# Fitting a minibinder to a phage tail terminator protein

The surface in question belongs to a phage tail terminator protein from Shewanella. It consists of strands bearing both nonpolar and charged side chains, bordered by loops and helical stretches.

Target sequence: MQDIVALLKARLNPADALWVDVDGLAQLSALDDKTKTRLPKLFVIELSEQARPDVRGSGPYLQSLQLEVGVICVMATINGTPGNLTPMRDQVRQRLFGWAPSTEHEPLSLAGGRLLKLGDRYIAWLDRFMTEYTADANHP

Starting binder, 84 residues: GSSLKRKTEIIEIGGKKFALVFLKEDGRSLVVVVKAEDYNEEKYNEYDEEELNNPNGGLDDLDDKEFALLLYIVEIKAVAFDRQ

The predicted pose of the binder on its target:
Amino acid sequence: MQDIVALLKARLNPADALWVDVDGLAQLSALDDKTKTRLPKLFVIELSEQARPDVRGSGPYLQSLQLEVGVICVMATINGTPGNLTPMRDQVRQRLFGWAPSTEHEPLSLAGGRLLKLGDRYIAWLDRFMTEYTADANHP
Amino acid sequence: GSSLKRKTEIIEIGGKKFALVFLKEDGRSLVVVVKAEDYNEEKYNEYDEEELNNPNGGLDDLDDKEFALLLYIVEIKAVAFDRQ
């Protein structure tokens, strides 16, 4: 099983990007240095995984797994004016939409998004993507 | 027609309480996070862009770990709210 968060972080590295950093949200222990928060920043999260019913019928189970991932673009607001997240979101989409994380994963497809207003000083946008891979219970 | 759907949840992180205000109207979706002590329910009875751009309170006193936890909690609850 591939580490989807690691694959997403590598694909979204800050080189030639509008963001300066990328972290996984589920890795809270790596965020102990509160004096080093840099914006604009991306957070990557695995949102859900759902298995479809077995398709083999007899013998070892064979199931497709649908995987939903999220990318949160975070930037500071300026004097309460909402920042323009569209260029950052567009760059994330250009890197992820249609990209296969591994030979075992389907290319990412769009799954929706929403605005997050985080107090007076931060604005963020969550974009969701879907992919799929297959699990085979064929063992000795 | 146009109708506002709203839900407010109070959560606690690092001994601090926050109001998570979830708003949905006509395909537009927004989450506003403010300190619970600064929460004014009447500011969120309509999808009023001017009022939503000027919330009371800030998140300045969260460290990076607390901020990431807040984002994680908001994400889970936002997905649940979107599916209602």

Every structure and binding effect described here is predicted by computation, not measured. Each step edits the current lead, the best binder so far, and is compared with it.

## Step 1: V33F, D63E, D82W

Problem: What do V33F in the binder's third strand, D63E in a loop and D82W in its helix achieve together?

Solution: The predicted effect is negative, so the start remains the current lead. Neither design docks reliably, leaving no contacts to explain the difference.

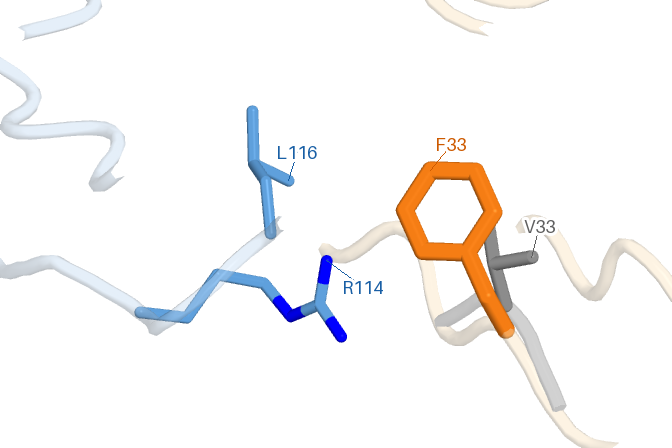
V33F near target Arg114 and Leu116 (blue), with the old side chain (gray) laid onto the pose of the new one (orange). Throughout, dashed lines are the polar contacts of just the one model drawn; the text counts only contacts that most of the models share.

## Step 2: E75L

Problem: What happens when E75L replaces a helix acid with leucine?

Solution: The edit is predicted to stabilize the complex and is kept. A reliable pose appears, with binder Leu75 against target Ile45, Leu47 and Leu126. Burying glutamate's charge on this nonpolar patch is probably costly.

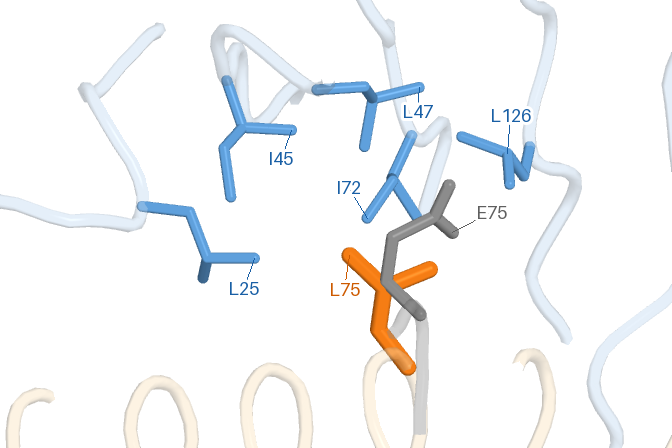
E75L beside target Ile45, Leu47 and Leu126.

## Step 3: G57L

Problem: How does a loop glycine respond to gaining a side chain through G57L?

Solution: Predicted affinity is lower, and glycine stays. Binder Gly57 makes a backbone hydrogen bond to target Asp120, whereas the variant has no dependable pose. Leucine may crowd or restrict the loop.

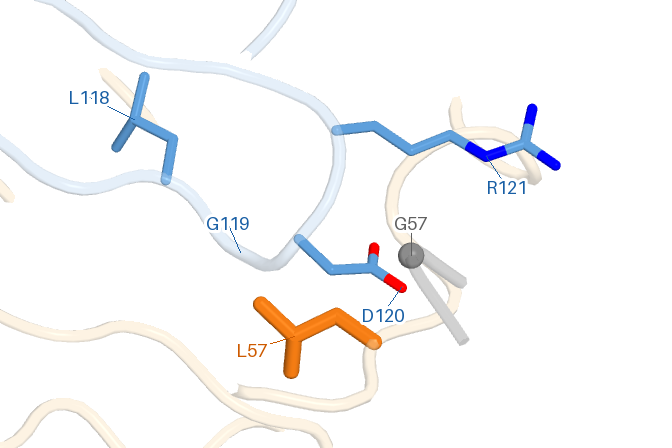
G57L near target Leu118, Gly119 and Asp120.

## Step 4: A68M

Problem: What does a longer helix side chain do in A68M?

Solution: Predicted affinity is essentially unchanged, so alanine remains. Binder Met68 rests against target Leu25, Leu28, Leu31 and Phe43, which alanine only grazes. Other contacts come and go, perhaps offsetting any benefit.

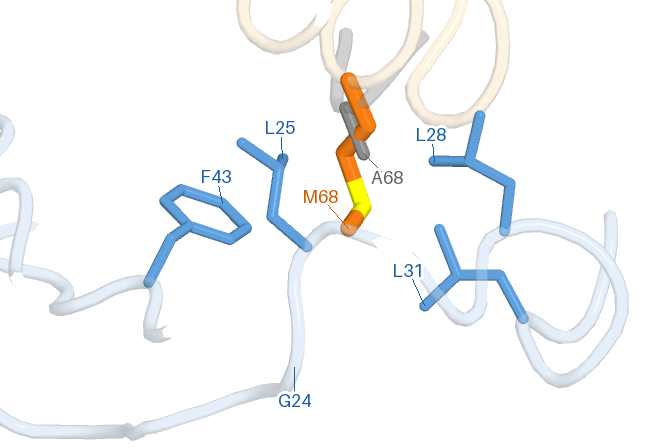
A68M facing target Leu25, Leu28, Leu31 and Phe43.

## Step 5: L75A

Problem: What follows when L75A shortens the helix leucine?

Solution: Predicted affinity is higher, making this the current lead. Binder Ala75 only brushes the patch leucine covered, but binder Val31 gains a backbone hydrogen bond with target Leu115. A smaller residue may let the surrounding interface settle.

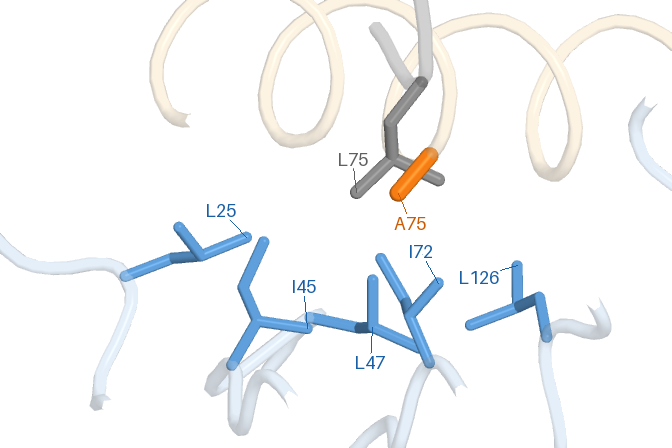
L75A over target Ile45, Leu47, Ile72 and Leu126.

## Step 6: N53K, P55S

Problem: How do the loop edits N53K and P55S fare?

Solution: Their predicted effect is about neutral, and neither is kept. Binder Lys53 still touches target Pro82 but lacks asparagine's hydrogen bond to target Lys117. Position 55 makes only glancing contact either way.

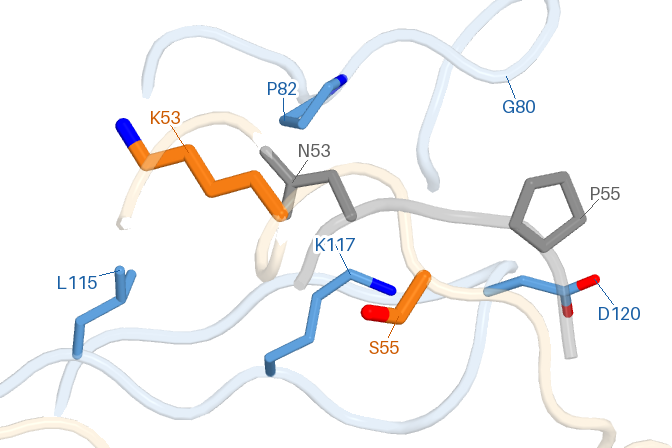
N53K and P55S near target Pro82, Lys117 and Asp120.

## Step 7: L59Y

Problem: What does L59Y do by putting an aromatic ring in the loop?

Solution: It is predicted to destabilize the complex and is dropped. Binder Tyr59 retains leucine's contacts, reaches target Tyr122 and hydrogen-bonds to target Gly119. However, the binder's strand loses contacts with target Arg114, Leu115 and Lys117, which may outweigh these gains.

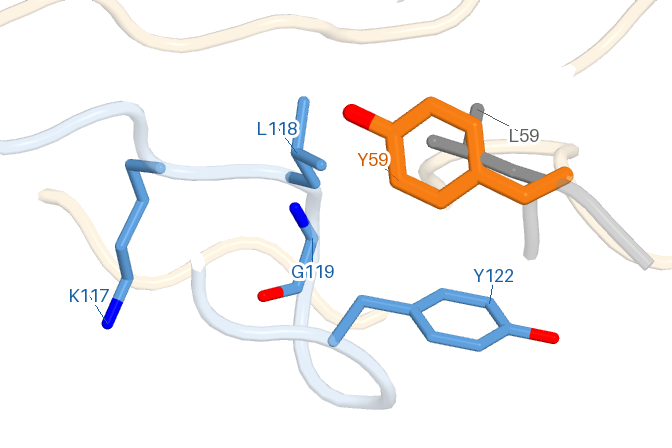
L59Y beside target Leu118, Gly119 and Tyr122.

## Step 8: G57L

Problem: How does G57L behave now that the binder carries Ala75?

Solution: The predicted effect is again negative, so glycine stays. Binder Leu57 presses against target Leu118 and Gly119, where glycine hardly makes contact. The same strand contacts disappear as with L59Y, suggesting that bulk in this loop displaces the strand.

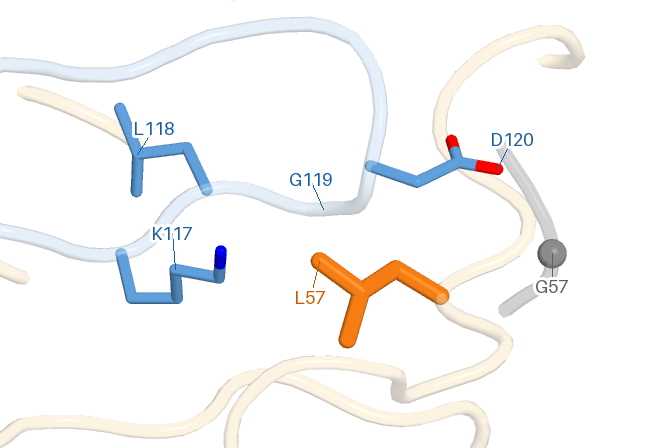
G57L alongside target Lys117, Leu118 and Gly119.

## Step 9: D61S, D63S, V79E

Problem: What if D61S and D63S remove loop acids while V79E adds one to the helix?

Solution: The predicted effect is positive, and all three carry forward. Binder Glu79 trades valine's contact with target Leu47 for a salt bridge to target Arg128, despite lying near the target's acidic Glu68. Neither serine makes lasting contact. The bridge may help, but no edit is tested alone.

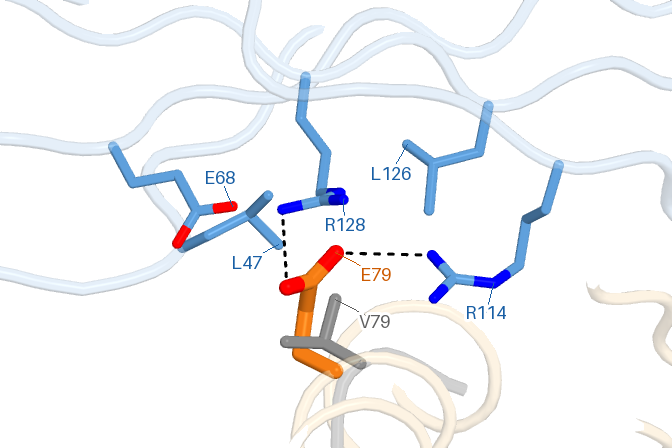
V79E near target Leu47, Glu68 and Arg128.

## Step 10: V31K, L52Q

Problem: What comes of two polar replacements, V31K in the strand and L52Q in the loop?

Solution: Predicted affinity is lower, and both are discarded. The backbone bonds to target Leu115 and Lys117 pass from binder position 31 to Val32, while position 52 stays disengaged. The strand seems to slip by one residue, perhaps to keep a valine against target Leu116.

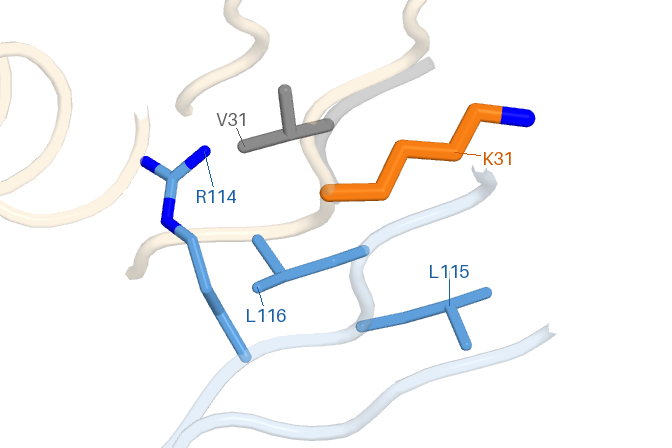
V31K beside target Arg114, Leu115 and Leu116.

## Step 11: A75L, R83K

Problem: How does the helix respond to A75L together with R83K?

Solution: The pair is predicted to destabilize the complex greatly and is rejected. Binder Leu75 engages only target Leu126 within the patch alanine skims, and binder Lys83 loses arginine's salt bridge to target Glu68. Step 5 suggests leucine contributes, though the shares are unknown.

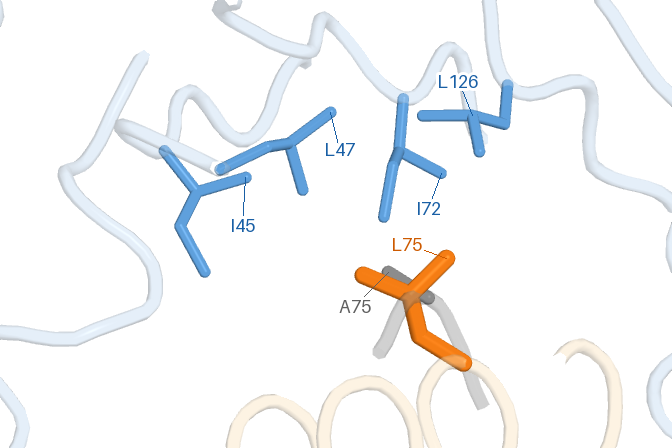
A75L facing target Ile45, Leu47 and Leu126.

## Step 12: G57A, F67W

Problem: What results from enlarging a loop residue with G57A and a helix residue with F67W?

Solution: Predicted affinity is higher, and both join the current lead. Binder Trp67 keeps phenylalanine's contacts with target Val74, Leu118 and Tyr122 and adds Thr37. Binder Ala57, like glycine, touches the target only lightly. The larger ring plausibly fills its site better, although its effect is not isolated.

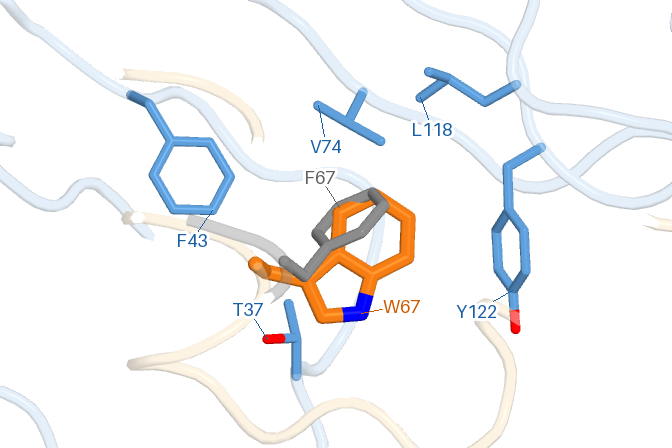
F67W among target Thr37, Val74, Leu118 and Tyr122.

## Step 13: E51K, A78S

Problem: What happens when E51K reverses a loop charge and A78S adds a hydroxyl to the helix?

Solution: The predicted effect is negative, so neither stays. Backbone hydrogen bonds from binder position 51 to target Lys117 and from position 78 to target Arg114 both vanish. A new positive charge may also suit this basic edge poorly.

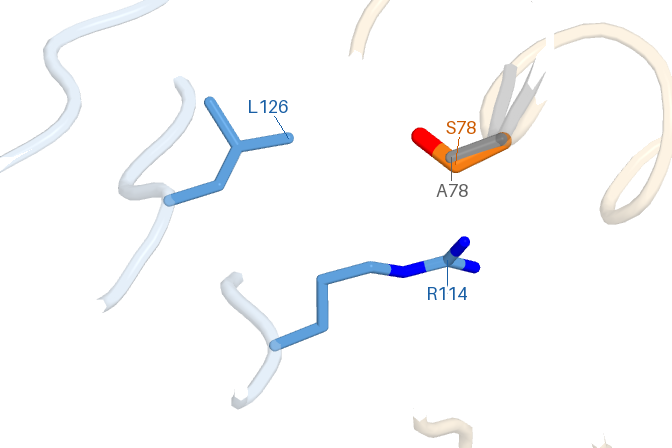
A78S near target Arg114 and Leu126.

## Step 14: L30V, L71Y

Problem: What is the effect of replacing two leucines, through L30V in the strand and L71Y in the helix?

Solution: Predicted affinity is far lower, and the leucines remain. Binder Leu30 lies against target Leu115 and Lys117, and binder Leu71 against target Phe43 and Ile72, but the variant cannot be placed reliably. Tyrosine may be too bulky, or valine too short.

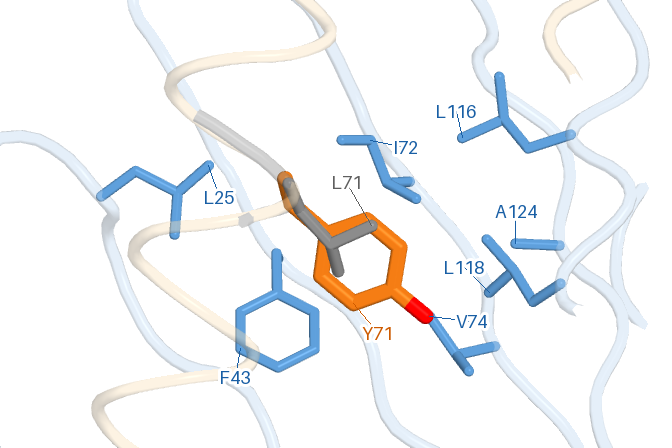
L71Y, laid onto the earlier design's pose, near target Phe43, Ile72 and Val74.

## Step 15: E50K, W67V

Problem: How does a loop charge reversal, E50K, combine with a smaller helix residue, W67V?

Solution: The predicted effect is strongly negative, and the current lead stands. Binder Val67 holds none of tryptophan's contacts, while position 50 has no stable partner before or after. Losing the ring is a likely cause, though loop hydrogen bonds to target Lys117 and Asp120 also disappear.

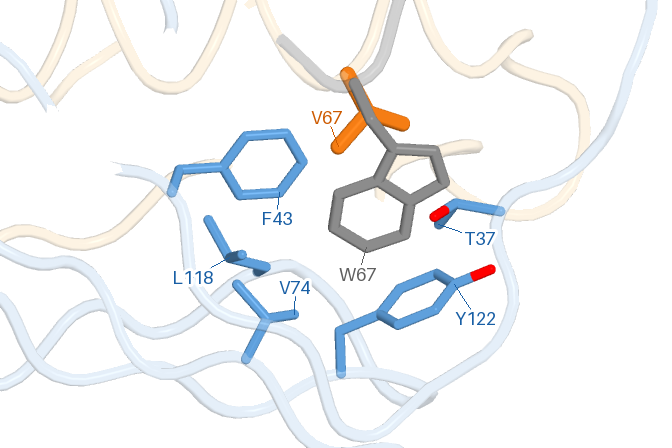
W67V facing target Thr37, Val74, Leu118 and Tyr122.

## Step 16: D64L, E79L

Problem: What if D64L and E79L turn two helix acids into leucines?

Solution: Together they are predicted to stabilize the complex, and both are kept. Binder Leu64 preserves a backbone bond with target Thr35 and meets target Asp23 and Phe43, while binder Leu79 lies against target Leu47 and Arg128. Salt bridges to target Lys41 and Arg128 are lost, but so are close approaches between like charges at target Asp21, Asp23 and Glu68. Nonpolar packing and reduced repulsion probably repay the loss.

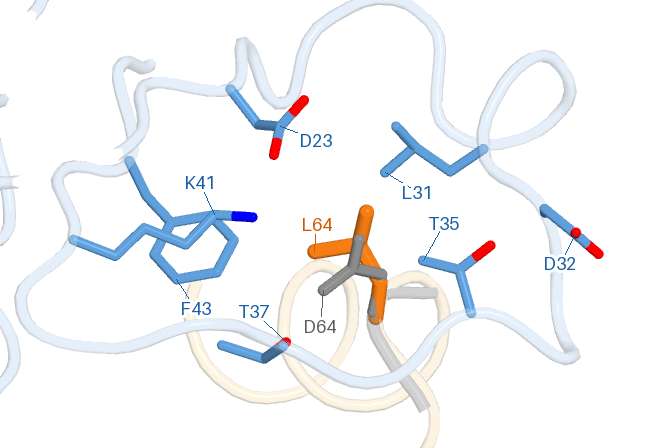
D64L near target Asp23, Thr35, Lys41 and Phe43.

## What this target wants from a binder

The best design comes from step 16, with far higher predicted affinity than the start. It carries G57A, D61S, D63S, D64L, F67W, E75A and V79L.

Final sequence: GSSLKRKTEIIEIGGKKFALVFLKEDGRSLVVVVKAEDYNEEKYNEYDEEELNNPNAGLDSLSLKEWALLLYIVAIKALAFDRQ

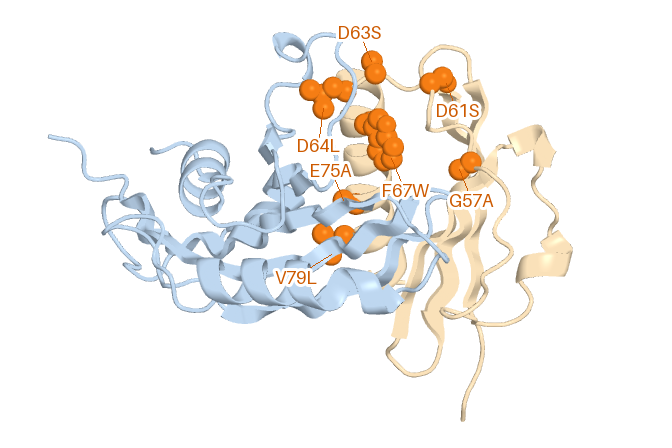
The final complex, with the target pale blue, the binder pale orange and side chains that differ from the start as orange spheres.

The predictions favor a binder helix with a nonpolar face of carefully matched sizes: a large aromatic at 67, leucines at 64, 71 and 79, and a small alanine at 75. Only the preference at 75 rests on single edits; the others are inferred from combinations.

They also favor a binder strand, positions 30 to 33, paired with the backbone of target Leu115 and Lys117, with binder Val31 against target Leu116. Around this core, binder Asp60 and Asp82 form modelled salt bridges with target Arg121 and Arg114, respectively.

The predictions discourage glutamate at 75, leucine at 57, tyrosine at 59 and, less certainly, lysine at 31 or acids beside the target's own acids. Extra local contact appears to be worth little when it disturbs the strand pairing.